A nanobody against the UPF0102 protein LY56_00709

The surface covered by this nanobody comprised one face of a helix, the loops near it and a short stretch of strand on LY56_00709, a UPF0102 protein from Rhodobacterales. It included both acidic and nonpolar side chains. All structures and effects on binding described here were computed, not measured.

Target sequence: MRQERNYHAGLAAETSVLRQYLAAGYALLAQRFRGDQGEIDLILQRGDDVIFVEVKKSRTFEAAALRLGSRQIARILDTASEFLGTQPRGQLTPTRFDVALVNSVGEVTVLENALAP

Starting nanobody: DVQLVESGGGLVQAGGSLRLSCAASGFTFSDYNMYWGRQAPGKGREWVSGILRRGGKTYYADSVKGRFTISRDNAKNTLYLQMNNLKPEDTALYYCARISFTRYLDDYWGQGTQVTVSS

Backbone model:
């Protein structure tokens, strides 16, 4: 299928997730923010809160998307720390870490506060 | 047990300098980002500065940029804040912190060291 050769799976999934957050009243702060230790797919704001979002596709790890590995969590936290250093309240900025799951038909499920011990 | 113990506070004249230290124990210090905050009487906590575990990147609140310098010595498990050109509005209890961004991990704060800047 020609669309498979021109299709960037990560971009389409991220766009669907972003659209859902924007519709829910969030504002985009950054997309694909790259720090020294990793990348965060979406960074959004609502009120004083900054929300970091990791987008996961269903075809890769549906069960694993509910349990992020410790290495991935560490990379997300390091990268979030770099972003927060640029914010007025720095590391005291209220934050939330979400995982957005996207299935094969483009449906989005958001797991709020998904970075658990 | 995680412990953070600040020292180096005191009374200083406006325009003066102080160097704060924070001795850390009970965890692998080099694995964590570290922060300084302050609290003036009757006010909420204010973020002052942060230093990341990797690469040593540093960040500062606008009110202290160019006057304060955060640093760390991982071999001594010690965090520092060099404060220059102090102003009366810098008067506060200064504390170091190891802060988690998630509600599921504990934050740790020191007891603090008092800095008083007189005119």
């Amino acid at each position: 299928m020609r669309q498979e050769r021109n299709y960037h799976a990560g971009l389409a999934a991220e766009t669907s997730v972003l659209r859902q957050y924007l519709a829910a009243g969030y504002a985009l702060l950054a997309q694909r923010f790259r720090g020294d230790q990793g990348e965060i797919d979406l960074i959004l704001q609502r009120g004083d809160d900054v929300i970091f979002v990791e987008v996961k596709k269903s075809r890769t790890f549906e069960a694993a998307a509910l349990r992020l590995g410790s290495r991935q969590i560490a990379r997300i936290l390091d990268t979030a720390s770099e972003f927060l250093g640029t914010q007025p309240r720095g590391q005291l900025t209220p934050t939330r870490f979400d995982v957005a799951l996207v299935n094969s038909v483009g449906e989005v499920t958001v797991l709020e506060n998904a970075l658990a011990p | 047990d995680v412990q953070l113990v600040e020292s180096g506070g005191g009374l200083v004249q406006a325009g003066g300098s102080l160097r704060l230290s924070c001795a850390a124990s009970g965890f692998t210090f080099s694995d964590y980002n570290m922060y300084w905050g302050r609290q003036a009487p009757g006010k909420g906590r204010e973020w002052v500065s942060g230093i990341l575990r990797r690469g040593g990147k540093t960040y500062y609140a606008d009110s202290v940029k160019g006057r304060f310098t955060i640093s760390r010595d991982n071999a001594k498990n010690t965090l520092y804040l060099q404060m220059n050109n102090l102003k009366p509005e810098d008067t506060a209890l200064y504390y170091c912190a190891r802060i988690s961004f998630t509600r599921y991990l504990d934050d740790y704060w020191g007891q603090g060291t008092q800095v008083t800047v007189s005119s």

At the start, the binder's CDR2 faced the target's acidic D36, D78 and E82, while F101 of CDR3 lay against target L77, S81, L84 and F97. The binder's framework residue W47 covered the target loop from R89 to L92. Each step altered the best design so far, called the template.

The first step, K57S in CDR2, probably impaired binding severely, according to the prediction. Binder K57 had formed salt bridges with target D36 and E82, and the serine variant could not be placed reliably. A short, neutral side chain presumably could neither reach these carboxylates nor offset their charge.

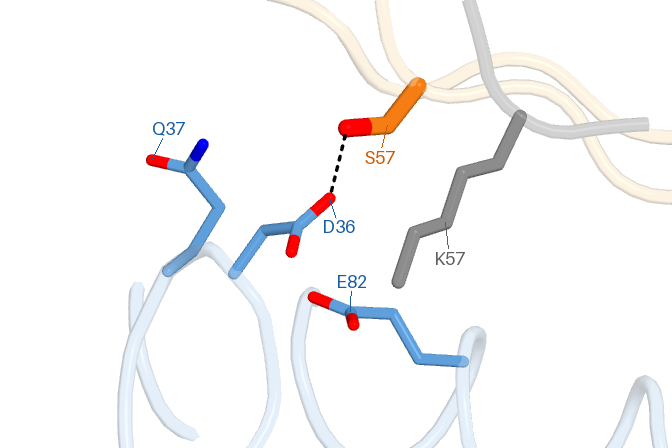
K57S is shown with the old side chain in gray, the new one in orange, and target D36, Q37 and E82 in blue. Here and below, any dashes link polar atoms that lie close in one sampled model; the description keeps to bonds found in a majority of the models.

Modeling suggested that, upon K57V+R103L, the binder lost much of its affinity. No dependable binding geometry emerged. R103 in CDR3 had only grazed target N113, so the loss of the lysine's salt bridges was the likelier cause, although R103L was not tried alone.

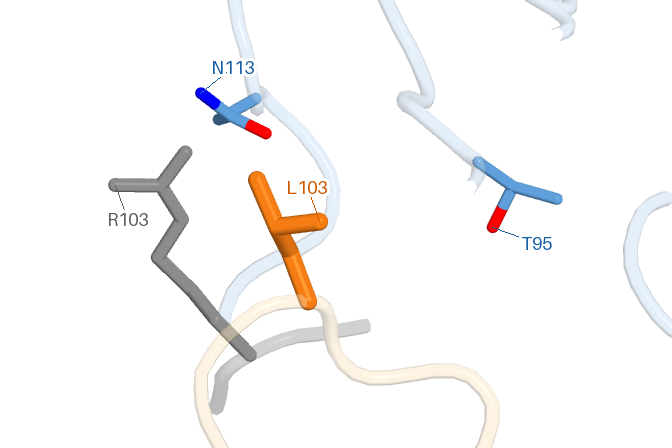
R103L is shown near target T95 and N113, with the variant laid onto the template's pose.

Under Y104N, interaction with the target was predicted to be disfavored. The CDR3 tyrosine had rested against target N113 and A116, whereas asparagine found no lasting partner. New contacts from binder Y35 and I99 to target Q91 apparently did not compensate, and the template stood.

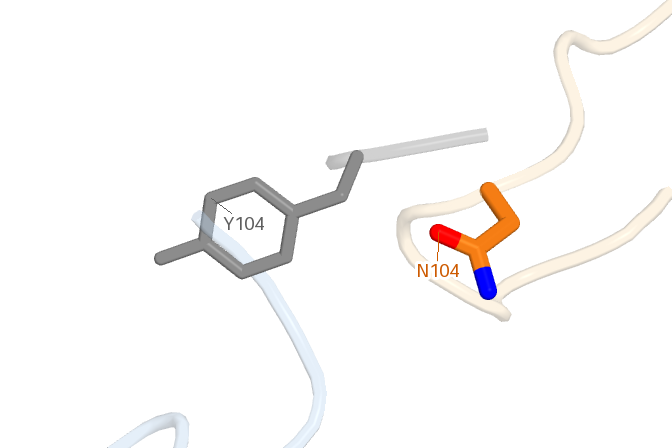
Y104N is shown with the old binder laid onto the new pose and no target residue close enough to draw.

The expectation for L52V was much weaker binding. The CDR2 leucine had lain against E82 on the target helix, and with valine the binder's position became uncertain. Valine is shorter and branches nearer the backbone, so reach or shape may have mattered more than nonpolar character alone.

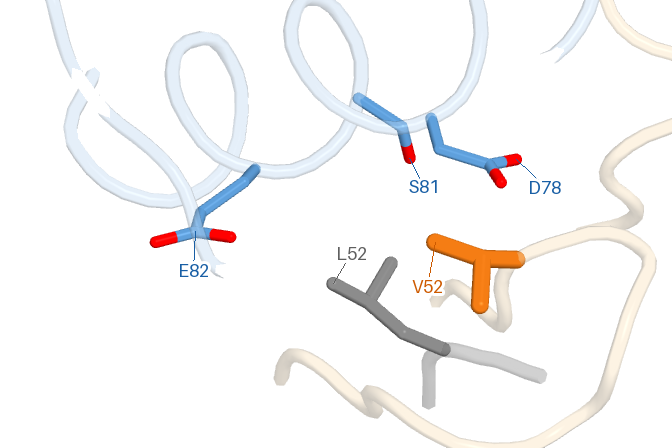
L52V is shown beside target D78, S81 and E82.

For Y59E+Y104F, the computed verdict was a large loss. Binder Y59 had covered target E82 and G85, and Y104 had met target N113 and A116, but the variant yielded no trustworthy complex. A glutamate near target E82 could have been repelled, though its effect could not be separated from removal of the Y104 hydroxyl.

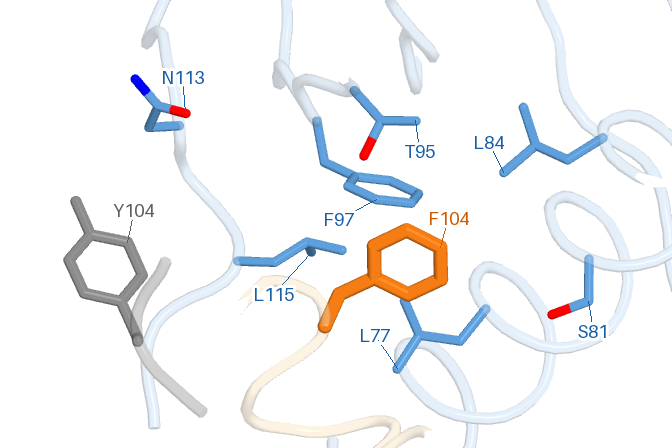
Y104F is shown on the template's pose, with target residues including L77, F97, N113 and L115.

Variant R103H gave about the same predicted affinity as the template. Histidine settled against target N113, which arginine had only brushed. The closer contact brought no evident benefit, and the change was not kept.

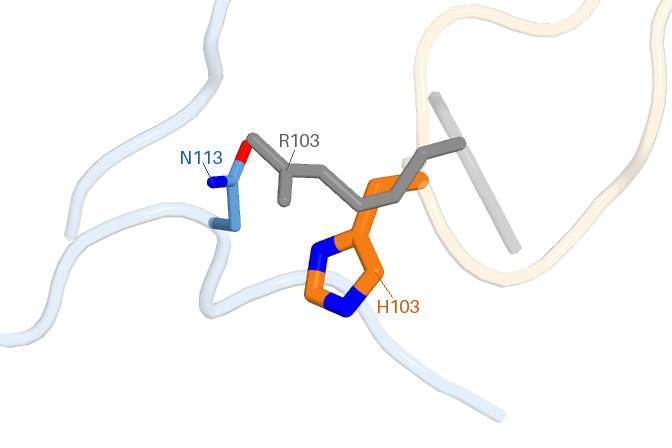
R103H is shown next to target N113.

N33S in CDR1 probably improved binding, as modeled, and entered the template. Serine preserved the asparagine's hydrogen bond to target S81. Binder Y35, K57 and I99 gained packing against target L92, E82 and Q91, respectively, while binder F101, Y104 and W109 lost it against target F97, A116 and L92. The smaller residue may have let the interface resettle, but these mixed shifts did not clearly explain the gain.

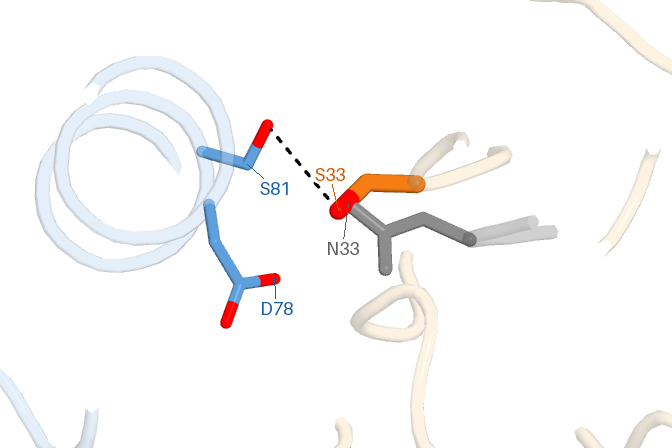
N33S is shown with target D78 and S81.

Modeling suggested that the binder gained affinity upon Y35P, which was also carried forward. Proline at this CDR1 position touched target Q91 and L92, as tyrosine had. Binder F101 and Y104 recovered their contacts with target F97 and A116, and binder I99 shifted from target Q91 to L92. Binder W47 lost packing against target Q91, as did F101 against target A80. A compact ring perhaps accommodated the target loop more easily.

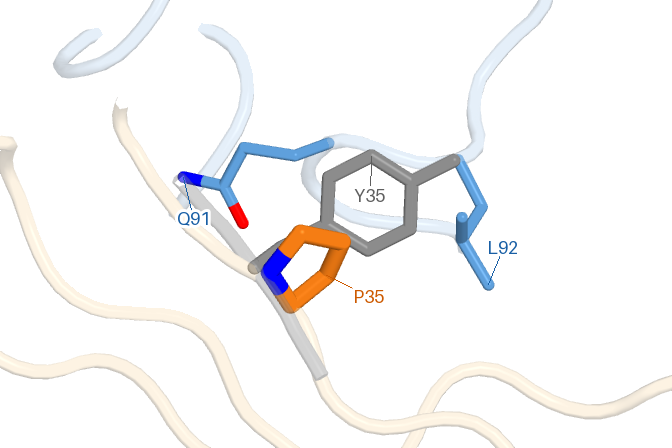
Y35P is shown against target Q91 and L92.

With Y59T, association was predicted to be less favorable, and the template kept its tyrosine. Threonine still touched target G85 but no longer reached E82. The broad aromatic ring in CDR2 seemed better suited to spanning this turn of the target helix.

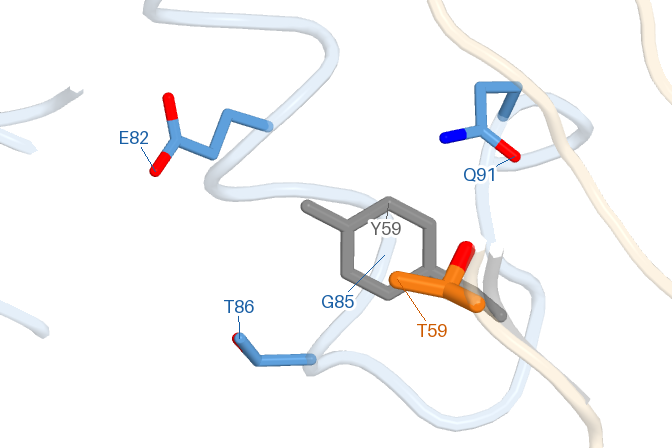
Y59T is shown with target E82, G85, T86 and Q91.

I99W was expected to leave binding essentially unchanged and was not adopted. The CDR3 isoleucine had touched only target L92. Tryptophan instead reached target L77, A80, S81, L84 and Q91 and hydrogen-bonded to the Q91 backbone. Meanwhile, binder F101 left target L84 and picked up target F52, I76 and A80. The two aromatic side chains may have competed for one patch, offsetting the wider coverage.

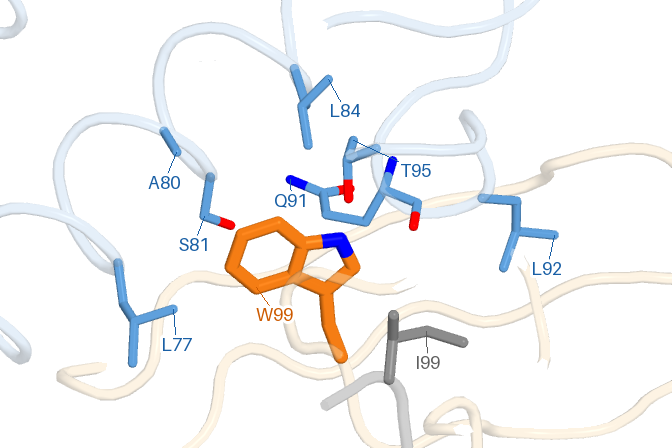
I99W is shown among target residues including L77, A80, S81, L84 and Q91.

The computed verdict on D31S was neutral, so the template stayed. Neither side chain at this CDR1 position engaged the target consistently, which plausibly explained the tolerance. Elsewhere, binder L52 gained contact with target E82.

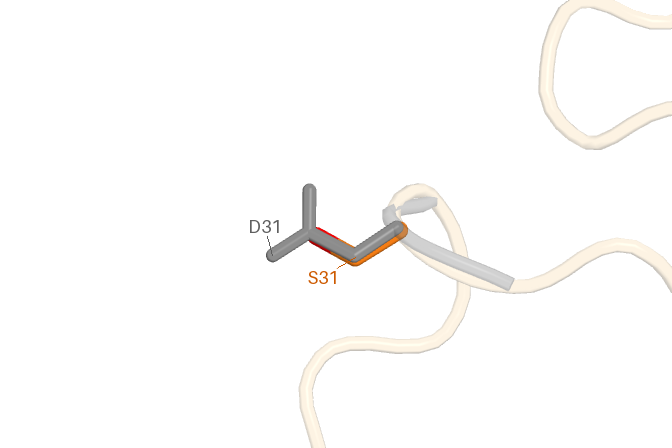
D31S is shown with no target residue near enough to draw.

Variant R103G came out level in predicted affinity and was set aside. The arginine had no persistent contact in this template, whereas glycine made a main-chain hydrogen bond with the backbone of target T95. Binder T102 added a backbone hydrogen bond to target N113, but packing was reshuffled, with losses at target F97 and A116. These effects may have canceled out.

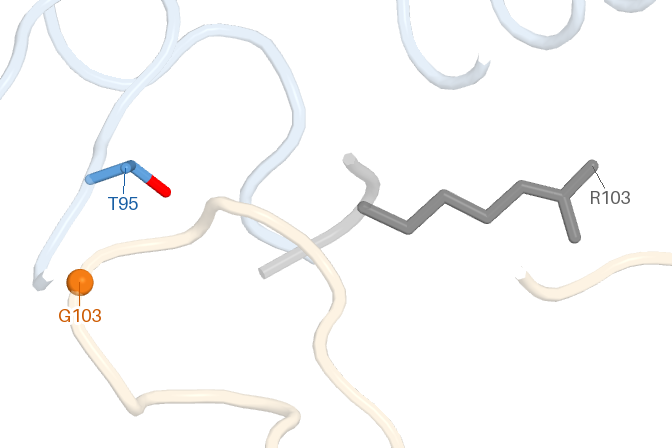
R103G is shown near target T95, with the old binder laid onto the new pose.

G50Q+Y104A probably strengthened binding, by the prediction, and became the template. Glycine in CDR2 had scarcely reached target Q91, while glutamine lay against it and hydrogen-bonded to the backbones of target S81 and Q91. Alanine gave up the tyrosine's contact with target A116. Among other shifts, binder S33 gained a backbone hydrogen bond to target Q91, and W47 lost its hydrogen bond to that residue. An amide filling a polar gap was a plausible explanation, but neither change was tried alone.

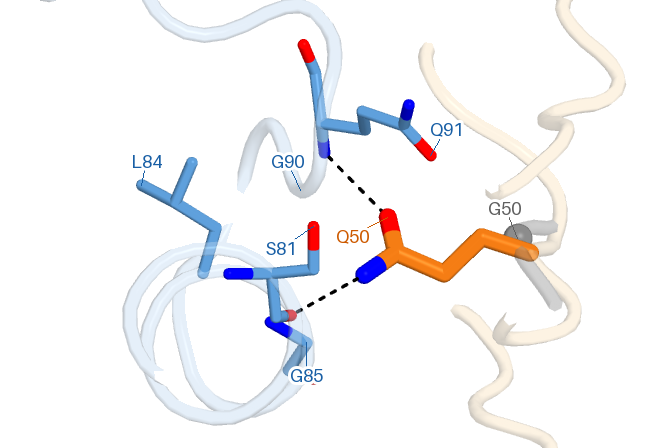
G50Q is shown with target S81, L84, G85, G90 and Q91.

Modeling indicated that the binder retained its affinity upon S33T+R54K, and neither change was kept. Threonine exchanged the backbone hydrogen bond to target Q91 for packing against target S81 and Q91. Lysine in CDR2 stayed against target Q37 but lost the arginine's salt bridge to D78. That bridge may have been dispensable because binder R53 also paired with target D78.

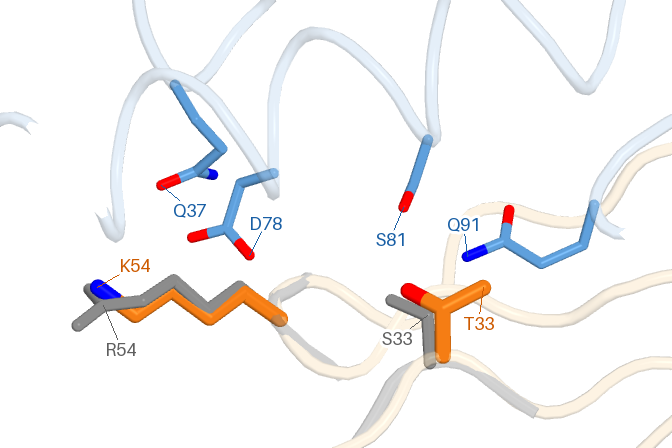
S33T+R54K is shown with target Q37, D78, S81 and Q91.

Under R54K+I99R, the interaction was predicted to be largely unaffected, leaving the template in place. Lysine again gave up the bridge to target D78. Arginine replaced the isoleucine's packing against target Q91 and L92 with hydrogen bonds to their backbones. Either both changes were tolerated or their effects balanced.

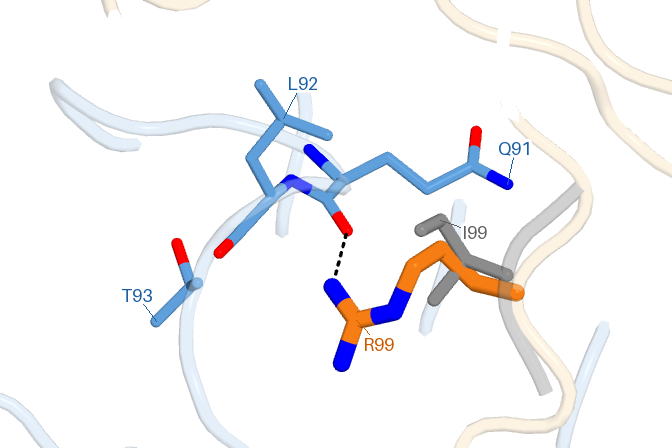
I99R is shown beside target Q91, L92 and T93.

The expectation for F101Y was unchanged binding, and phenylalanine remained in the template. Tyrosine kept the contacts with target L77, L84, Q91 and F97, added packing against T95, and hydrogen-bonded to S81 and Q91. Those bonds may only have repaid the cost of taking the hydroxyl out of water.

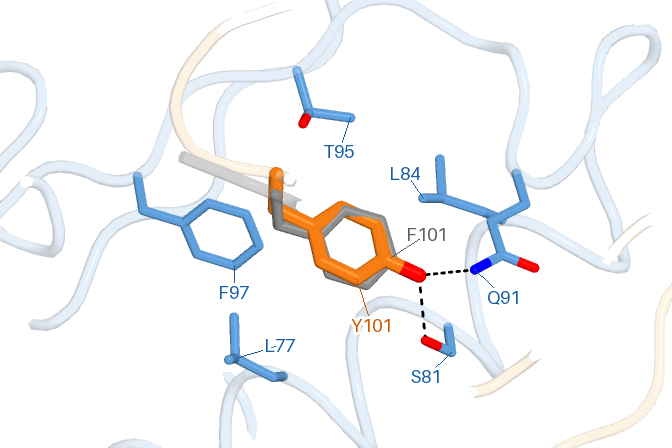
F101Y is shown among target L77, S81, L84, Q91, T95 and F97.

For L52K+F101S, the computed verdict was a large loss. Binder L52 had rested on target S81 and E82, and F101 had occupied the patch around target L77, L84 and F97. With both replaced, no reliable arrangement was found. Serine could hardly have covered the same nonpolar surface, but the lysine may also have contributed, since position 52 had already been sensitive to valine.

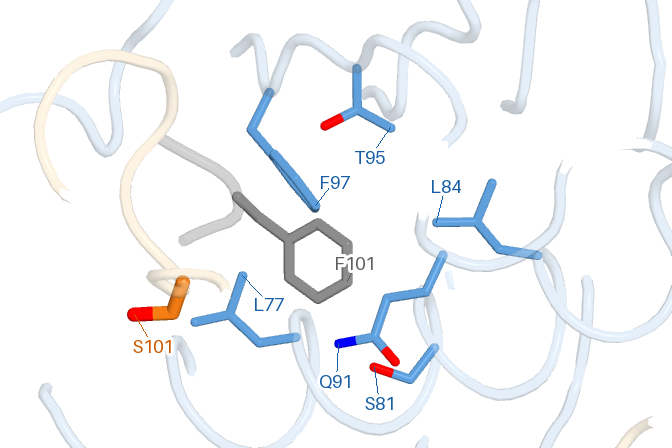
F101S is shown on the template's pose, with target L77, S81, L84, Q91, T95 and F97.

The best design overall carried N33S+Y35P+G50Q+Y104A. It ranked far above the start in predicted binding, and its interface was modeled with confidence.

Final nanobody: DVQLVESGGGLVQAGGSLRLSCAASGFTFSDYSMPWGRQAPGKGREWVSQILRRGGKTYYADSVKGRFTISRDNAKNTLYLQMNNLKPEDTALYYCARISFTRALDDYWGQGTQVTVSS

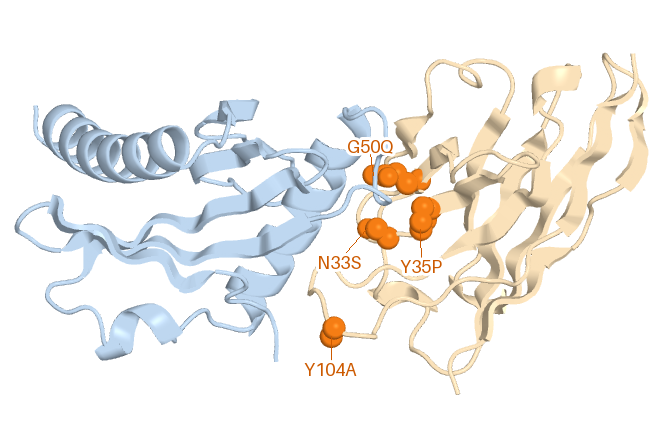
The final complex is shown with the target in pale blue, the binder in pale orange and the side chains that differ from the start as orange spheres.

Against the target's acidic patch, the predictions favored a CDR2 with a long, positive side chain at 57, leucine at 52 and an aromatic ring at 59. For the nonpolar patch of target L77, L84 and F97, they accepted phenylalanine or tyrosine at binder position 101. Around target S81, Q91 and L92, they preferred a small serine at binder position 33 and a compact proline at 35, along with glutamine at 50, which was assessed only together with alanine at 104. Binder W47 and R53 made contacts in both the starting and final designs but were never varied.

Binder positions 31, 99 and 103 tolerated the replacements tried singly, and added contacts at 99 and 103 brought no predicted gain. The predictions argued against short, neutral residues at 57, valine at 52, threonine at 59 and asparagine at 104. Less certainly, because each came with a second change, they also disfavored an acid at 59, lysine at 52 and loss of the ring at 101.